User: The target is Lct14, from Streptomyces.

Target sequence: MARQSRAIRTREALEQSAAEVFAREGFVRASLPLISQAAGVSRGALHFHFGSKDDLARAIEKEAGARMERVLARVQENQGRAALQLVVDATHGLMEGVANDAVVRAGFRLDADVARESSVDLWGRWRAWVRAMLVRAERSGGAGGPGCPGSRRGARSSWP

Starting binder: SEEEEDEKEAKEALEIIKSFRNGASPIEIFAFVLQILNELIALYPMQKKRREKKMALIKKYVKELLKSPNPQAREAARIVIDFVEKYFG

Co-folded model of the target and the binder:
């Protein structure tokens, strides 16, 4: 039991450190020695948990996808809102993830990296969800215009 | 080149925005705005210099949306403005 819990914590530390490195550097420039050092684990421990840099990247993309799905599920709990408003809310939720969660940020960075073929396709899944919601808005009359927080304020009119 | 692709994309985007004056539906305009918001999300982790180039293009799109006689296009600009102010300061 204690050995299993410690292994889980080690893998989580590696994933968090790897996410921070991938989000900053991208896949090609990311360094496994730097990741293991940042996580406070040996190179051997890193290789015990992940067979390659690509395996680590795929694990992060999978977790980022799970976090994106939780954002989408939470937004959709608001059944009374128009479909377009749900899309605005989800867009803010995704942006909050990218801004505040290294795993989400890394996942979307890795998904867009031209050096890799992504099997998770985070951007594609997000765009497909948005398209489905736009279709729903056309069908159900959920076309009440989306509200944008602060849209009626002109205090920051630095825009041309 | 990357700069030539950006210029081509910007010209195409500006043409789409100008076309909204011809009666684009609210959903078509909103779909276009979501493409801009997706670009902003993708920009967030990028290096400052590259972000500045892309942000300048997005500001051009906002300018053109604000000039539109279509009230839905002007509201679309405000959605983008509010998003930029909240996350990019």
């Amino acid at each position: 039991m204690a050995r299993q819990s410690r292994a889980i914590r080690t893998r989580e530390a590696l994933e968090q450190s790897a996410a921070e490195v991938f989000a900053r550097e991208g896949f090609v420039r990311a360094s496994l020695p730097l990741i293991s050092q940042a996580a406070g684990v040996s190179r051997g421990a890193l290789h015990f948990h992940f067979g390659s840099k690509d395996d680590l990247a795929r694990a992060i993309e999978k977790e980022a996808g799970a976090r994106m799905e939780r954002v989408l599920a939470r937004v959709q709990e608001n059944q009374g809102r128009a479909a377009l408003q749900l899309v605005v809310d989800a867009t803010h939720g995704l942006m909050e993830g990218v801004a505040n969660d290294a795993v989400v940020r890394a996942g979307f960075r890795l998904d867009a990296d031209v050096a890799r073929e992504s099997s998770v396709d985070l951007w594609g899944r997000w765009r497909a969800w948005v398209r489905a919601m736009l279709v729903r808005a056309e069908r159900s009359g959920g076309a009440g215009g989306p509200g944008c927080p602060g849209s009626r304020r002109g205090a920051r009119s630095s825009w041309p | 080149s990357e700069e030539e692709e950006d210029e081509k994309e910007a010209k195409e985007a500006l043409e789409i925005i100008k076309s909204f004056r011809n009666g684009a539906s609210p959903i078509e305009i909103f779909a276009f705005v979501l493409q801009i918001l997706n670009e902003l999300i993708a920009l967030y982790p990028m290096q400052k210099k590259r972000r500045e180039k892309k942000m300048a293009l997005i500001k051009k799109y906002v300018k053109e949306l604000l000039k539109s006689p279509n009230p839905q296009a002007r509201e679309a600009a405000r959605i983008v403005i509010d998003f930029v102010e909240k996350y990019f300061g």

Expert: All structures and outcomes here come from a prediction model, with nothing measured in an assay.

User: What do K63M and I81M do to the starting binder?

Expert: This variant underperforms in silico by a wide margin. Neither position holds a steady target contact, before or after. Elsewhere, binder P45 gains target R109, while binder I41 and Y87 lose their packing on target V98 and H92. The contacts don't explain so large a drop. The starting binder remains the reference, the best design so far.

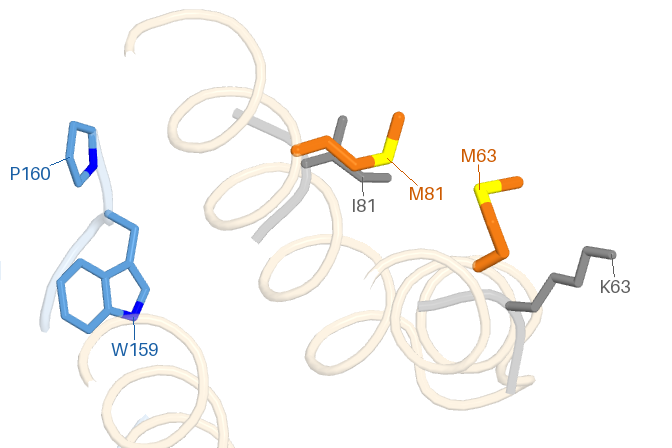
K63M and I81M with target W159 and P160, showing old side chains in gray, new ones in orange and target residues in blue. Dashes in these pictures mark polar contacts in a single prediction; the text counts only contacts that most of the models share.

User: What about F30L with I81A?

Expert: The pair badly underperforms in silico. On the binder's second helix, F30 covers a hydrophobic patch of target L84, V87, V88 and L134. Leucine keeps only L84 and L134, and the binder shifts. The smaller side chain may fill the patch less well, though I81A, which has no steady target contact, could contribute.

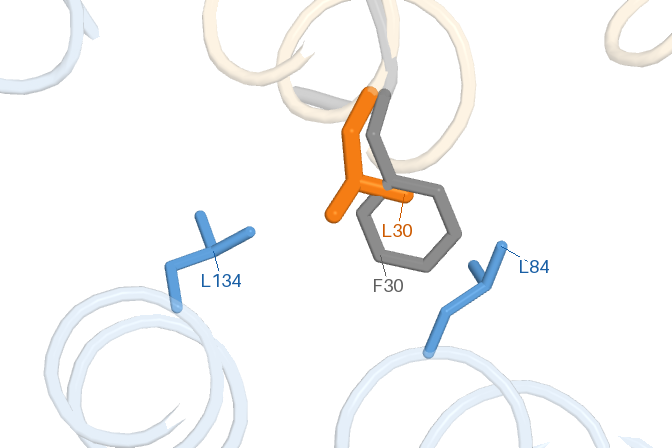
F30L with target L84 and L134, the poses overlaid.

User: And L37A with I81V?

Expert: In silico it underperforms severely, and the model cannot place the binder confidently. In the reference, binder L37 rests on target T91. Alanine is probably too short to fill that space, but its effect isn't separated from that of I81V.

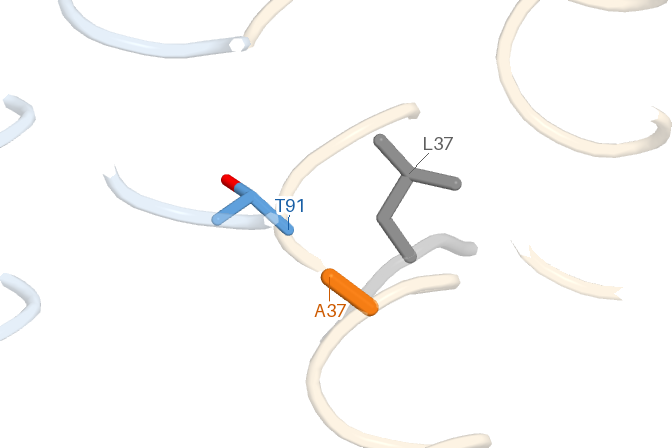
L37A with target T91.

User: How do F30Y, N38E and Y44P fare together?

Expert: They underperform heavily in silico. Binder Y30 keeps target L84 and V88 but loses V87 and L134. Binder E38 stays against target W123, trading a hydrogen bond to W126 for a salt bridge with R127. Binder P44 gives up the tyrosine's contacts with target M95, V98 and A99. The pose also moves, and binder L34 and L37 lose their packing, so no single swap can be blamed.

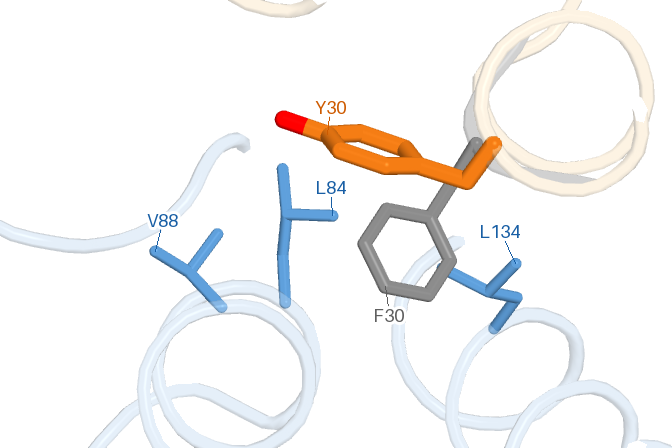
F30Y with target L84, V88 and L134, the poses overlaid.

User: What happens with N38F, I81Y and E85I?

Expert: The variant strongly underperforms in silico, with no reliable pose. Of the three binder positions, only N38 steadily touches the target in the reference, lying against W123 and hydrogen bonding to W126. Phenylalanine cannot make that bond and adds bulk, which may matter, as may the two swaps on the fourth helix.

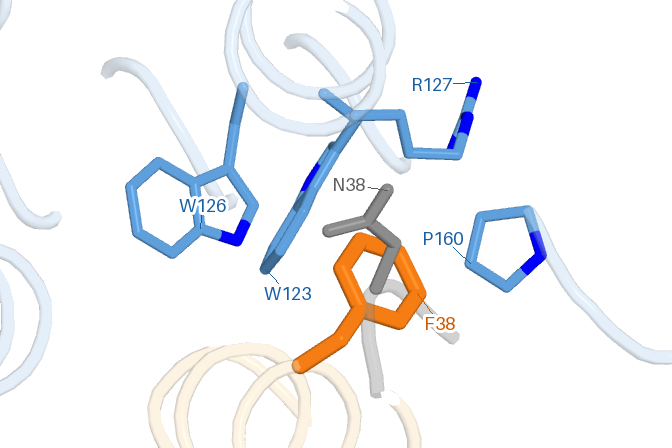
N38F with target W123, W126, R127 and P160.

User: How about I41Q and I79M?

Expert: These underperform by a long way in silico. Binder I41 normally nestles among target L94, M95, V98 and W123, whereas I79 has no steady partner. After the swaps, the binder's placement is uncertain. A polar amide is plausibly a poor match for such a hydrophobic pocket.

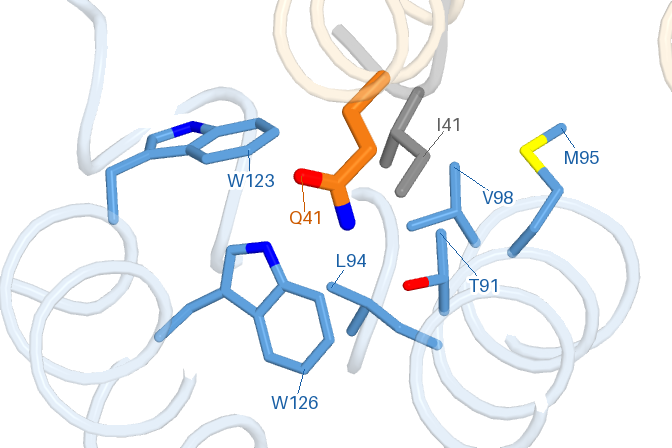
I41Q overlaid on the reference pose, with target T91, L94, M95, V98, W123 and W126.

User: What do R78L and F83K give?

Expert: They give a variant that greatly underperforms in silico and lacks a dependable pose. Binder R78 has no steady target contact, but F83, on the fourth helix, lies across target T91, H92 and M95. Lysine replaces a broad ring with a flexible, charged chain that is probably costly to bury there.

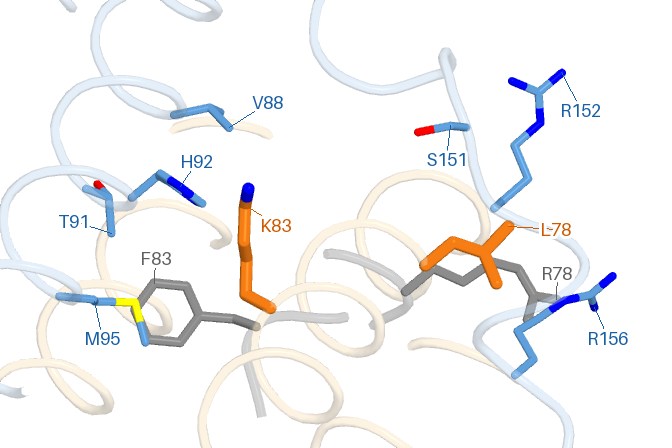
F83K and R78L with target V88, T91, H92, M95, S151, R152 and R156.

User: And I41V with F88M?

Expert: In silico, this pair underperforms sharply. The model finds no convincing docking. Both swaps stay hydrophobic, but valine shortens binder residue 41 in its pocket, and methionine removes the ring that binder F88 sets against target M95. Shape may matter here as well as hydrophobicity, though either swap could be responsible.

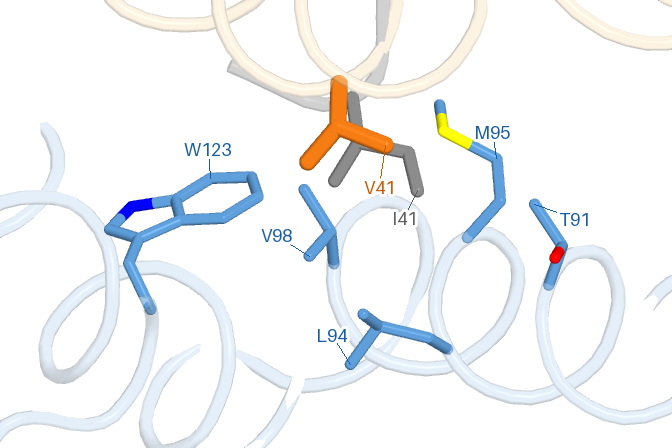
I41V overlaid on the reference pose, with target T91, L94, M95, V98 and W123.

User: What about K63V, I81M and Y87F?

Expert: The trio underperforms drastically in silico, leaving the pose unresolved. Binder Y87 hydrogen bonds to target H92 and packs against H92, M95 and E96. Phenylalanine keeps the ring but lacks the hydroxyl, so a lost polar contact is one possible cause. However, binder positions 63 and 81 also change in the first variant, which drops with Y87 intact.

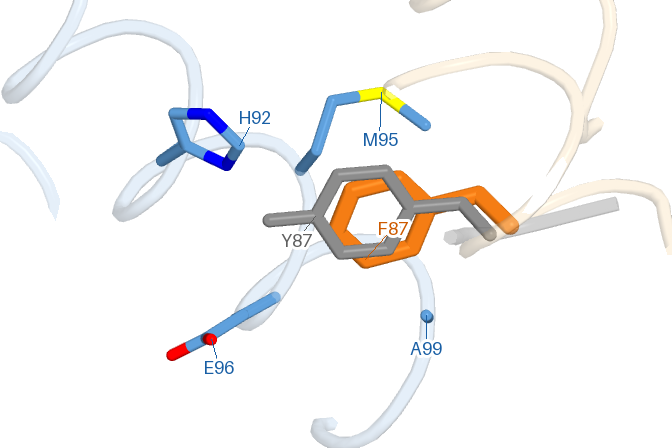
Y87F with target H92, M95, E96 and A99.

User: How do N38E and E75Q do?

Expert: This variant outperforms the reference in silico. Binder E38 keeps the contact with target W123 and the hydrogen bond to W126, then adds packing on W126 and a salt bridge with R127. An acid seems well suited to a site where tryptophans adjoin an arginine. Binder Q75 also gains a hydrogen bond to the backbone of target P146, so the credit cannot be divided. Both swaps carry forward into the new reference.

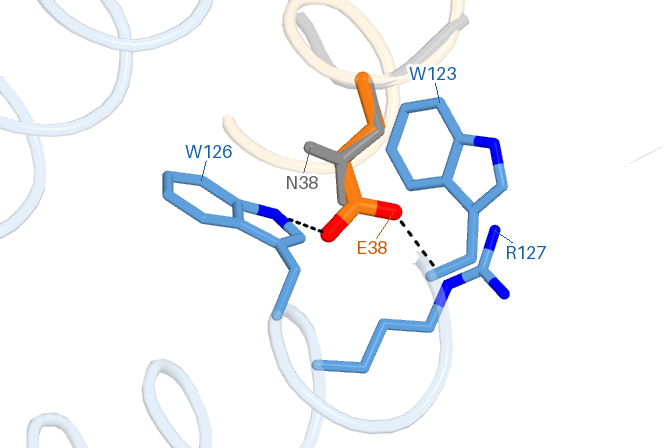
N38E with target W123, W126 and R127.

User: What comes of F30Y with P45L?

Expert: In silico, the pair outperforms the reference. Binder P45 touches only target R105, while leucine also reaches V98 and F108, plausibly extending the hydrophobic interface. Binder Y30 keeps target L84 and P146 and gains G145, but leaves V87, V88 and L134. That makes the leucine the easier explanation, though neither swap is tested alone. Both join the reference.

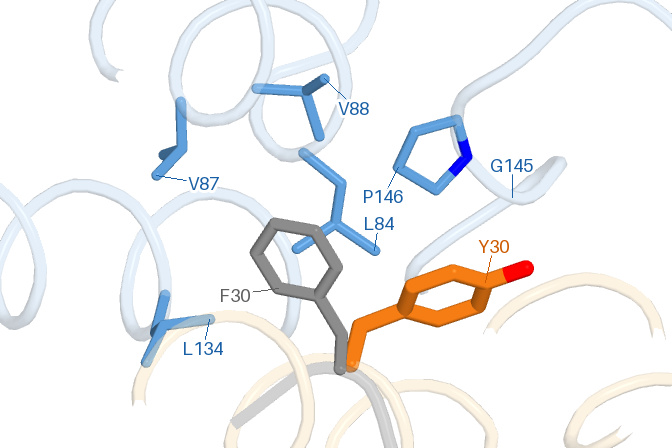
F30Y with target L84, V87, V88, L134, G145 and P146.

User: And E38R with V62L?

Expert: The result underperforms markedly in silico. Binder E38 sits against target W123, W126 and R127, forming a salt bridge with the last. Arginine retains only W123, and the binder moves. Putting a positive charge beside target R127 likely replaces attraction with repulsion. Binder residue 62 also loses its contact with target W159.

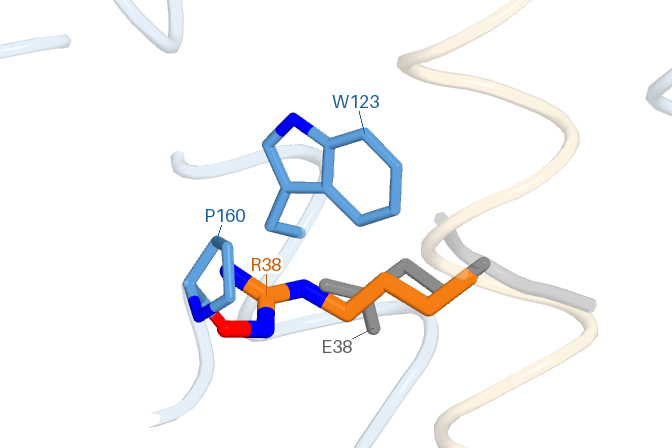
E38R with target W123 and P160, the poses overlaid.

User: What do I81V and E85K do?

Expert: They roughly match the reference in silico, and it stays unchanged. Binder I81 loses its packing on target W159, and position 85 loses its faint contacts with target R156 and W159. The pose shifts, and target W159 meets binder E9, A13 and I16 instead. This suggests that the target's tail is a movable partner and a doubtful anchor.

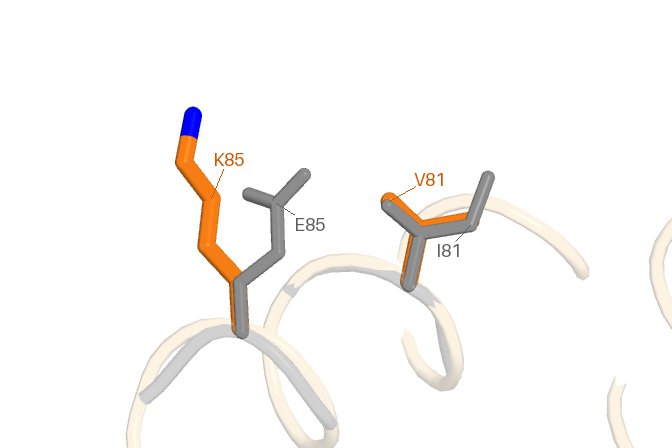
E85K and I81V with the poses overlaid and no target residue near enough to draw.

User: How does I41N with D82T fare?

Expert: It underperforms steeply in silico, and no trustworthy pose emerges. Binder D82 has no steady target contact, while I41 packs among target L94, M95 and W123. Asparagine is both smaller and polar. Together with the glutamine and valine variants, this points to a pocket that favors isoleucine's bulk and hydrophobicity, although each includes a second swap.

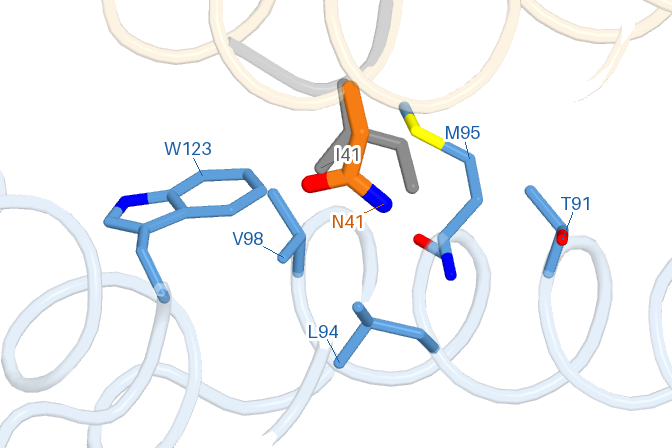
I41N overlaid on the reference pose, with target T91, L94, M95, V98 and W123.

User: What about Y44P, Q72H and Y87H?

Expert: Together they outperform the reference in silico. Binder P44 holds on to target M95 and V98, giving up A99. Binder H87 keeps packing on target H92 and M95 and a hydrogen bond to H92, but loses the bonds to E96 and the H92 backbone. Binder position 72 has no steady target contact either way. Elsewhere, binder L34, I41 and F88 gain target L134, T91 and M95, respectively, while some other contacts disappear. Smaller side chains may let the helices settle differently, but the contacts don't clearly explain the gain. All three swaps enter the reference.

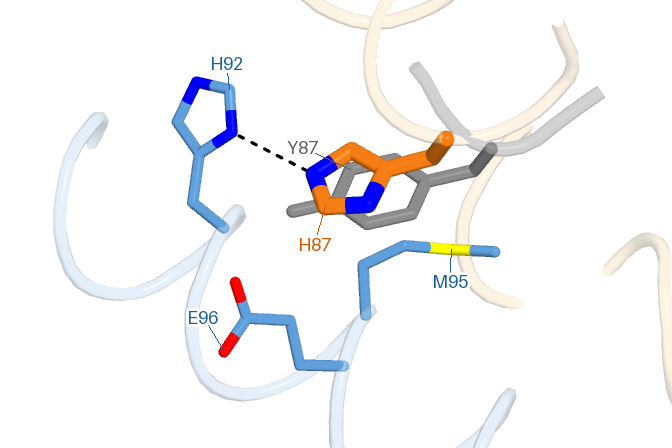
Y87H with target H92, M95 and E96.

User: And P26K, L40F and Q75S?

Expert: This set substantially underperforms in silico. Binder F40 packs against target M95, which leucine only grazes, but the pose shifts: binder I41 and P44 lose M95, and L37 loses target T91. The larger ring may crowd out its neighbors. Binder K26 merely brushes target L84, and position 75 has no steady contact before or after.

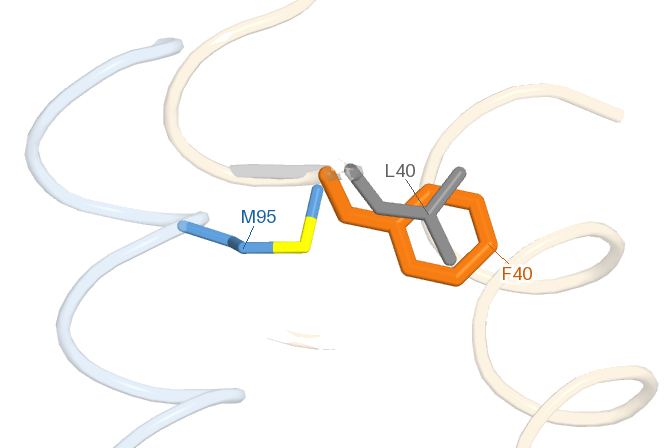
L40F with target M95, the poses overlaid.

User: What happens with R78E, F83P and K86S?

Expert: In silico, the variant underperforms by a large margin. Binder P83 still touches target T91, H92 and M95, but proline lacks the broad ring and can distort a helix, which may explain why the binder shifts. Binder I27 loses target A137 and E138, and Y30 loses target L84. Binder position 86 loses a light touch on target E96, while position 78 still has no steady partner.

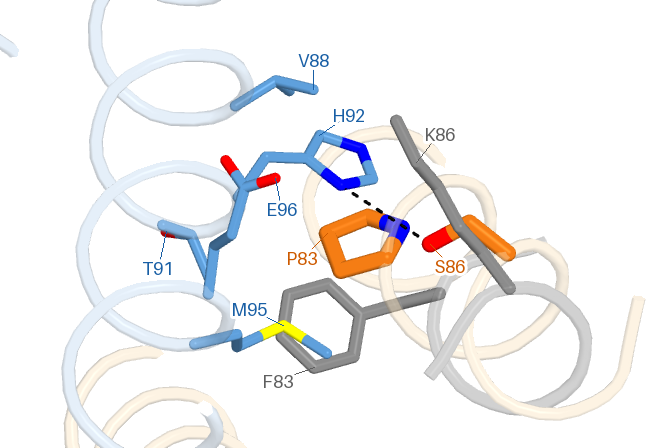
F83P and K86S with target V88, T91, H92, M95 and E96.

User: Which design is best overall?

Expert: It is the reference carrying F30Y, N38E, Y44P, P45L, Q72H, E75Q and Y87H, which far outperforms the start in silico and has a confidently predicted interface. F30Y, N38E and Y44P fare poorly as a trio on the starting binder, yet all appear here, so their effects seem to depend on the accompanying swaps.

Final binder: SEEEEDEKEAKEALEIIKSFRNGASPIEIYAFVLQILEELIALPLMQKKRREKKMALIKKYVKELLKSPNPHARQAARIVIDFVEKHFG

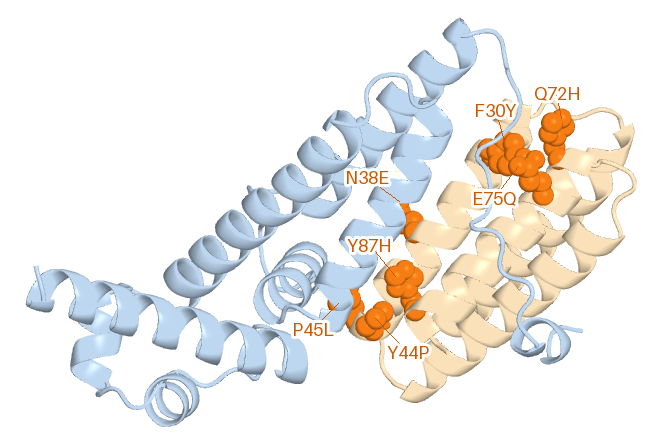
The final complex, with the target pale blue, the binder pale orange and side chains that differ from the start as orange spheres.

User: What does this target want from a binder?

Expert: The predictions favor a hydrophobic stripe along the binder's second helix: an aromatic ring at 30 against target L84, leucines at 34 and 37 against target V87, L134 and T91, and isoleucine at 41 against target L94 and M95. They also favor glutamate at binder 38, paired with target R127, and leucine at binder 45, reaching target R105 and F108. On the fourth helix, phenylalanines at 83 and 88 and a hydrogen-bonding ring at 87 cover the surface around target H92 and M95.

Since every variant combines swaps, these preferences are inferences. On the binder, the predictions argue against shrinking 37 or 41, polar residues at 41, arginine or phenylalanine at 38, extra bulk at 40, and lysine or proline at 83.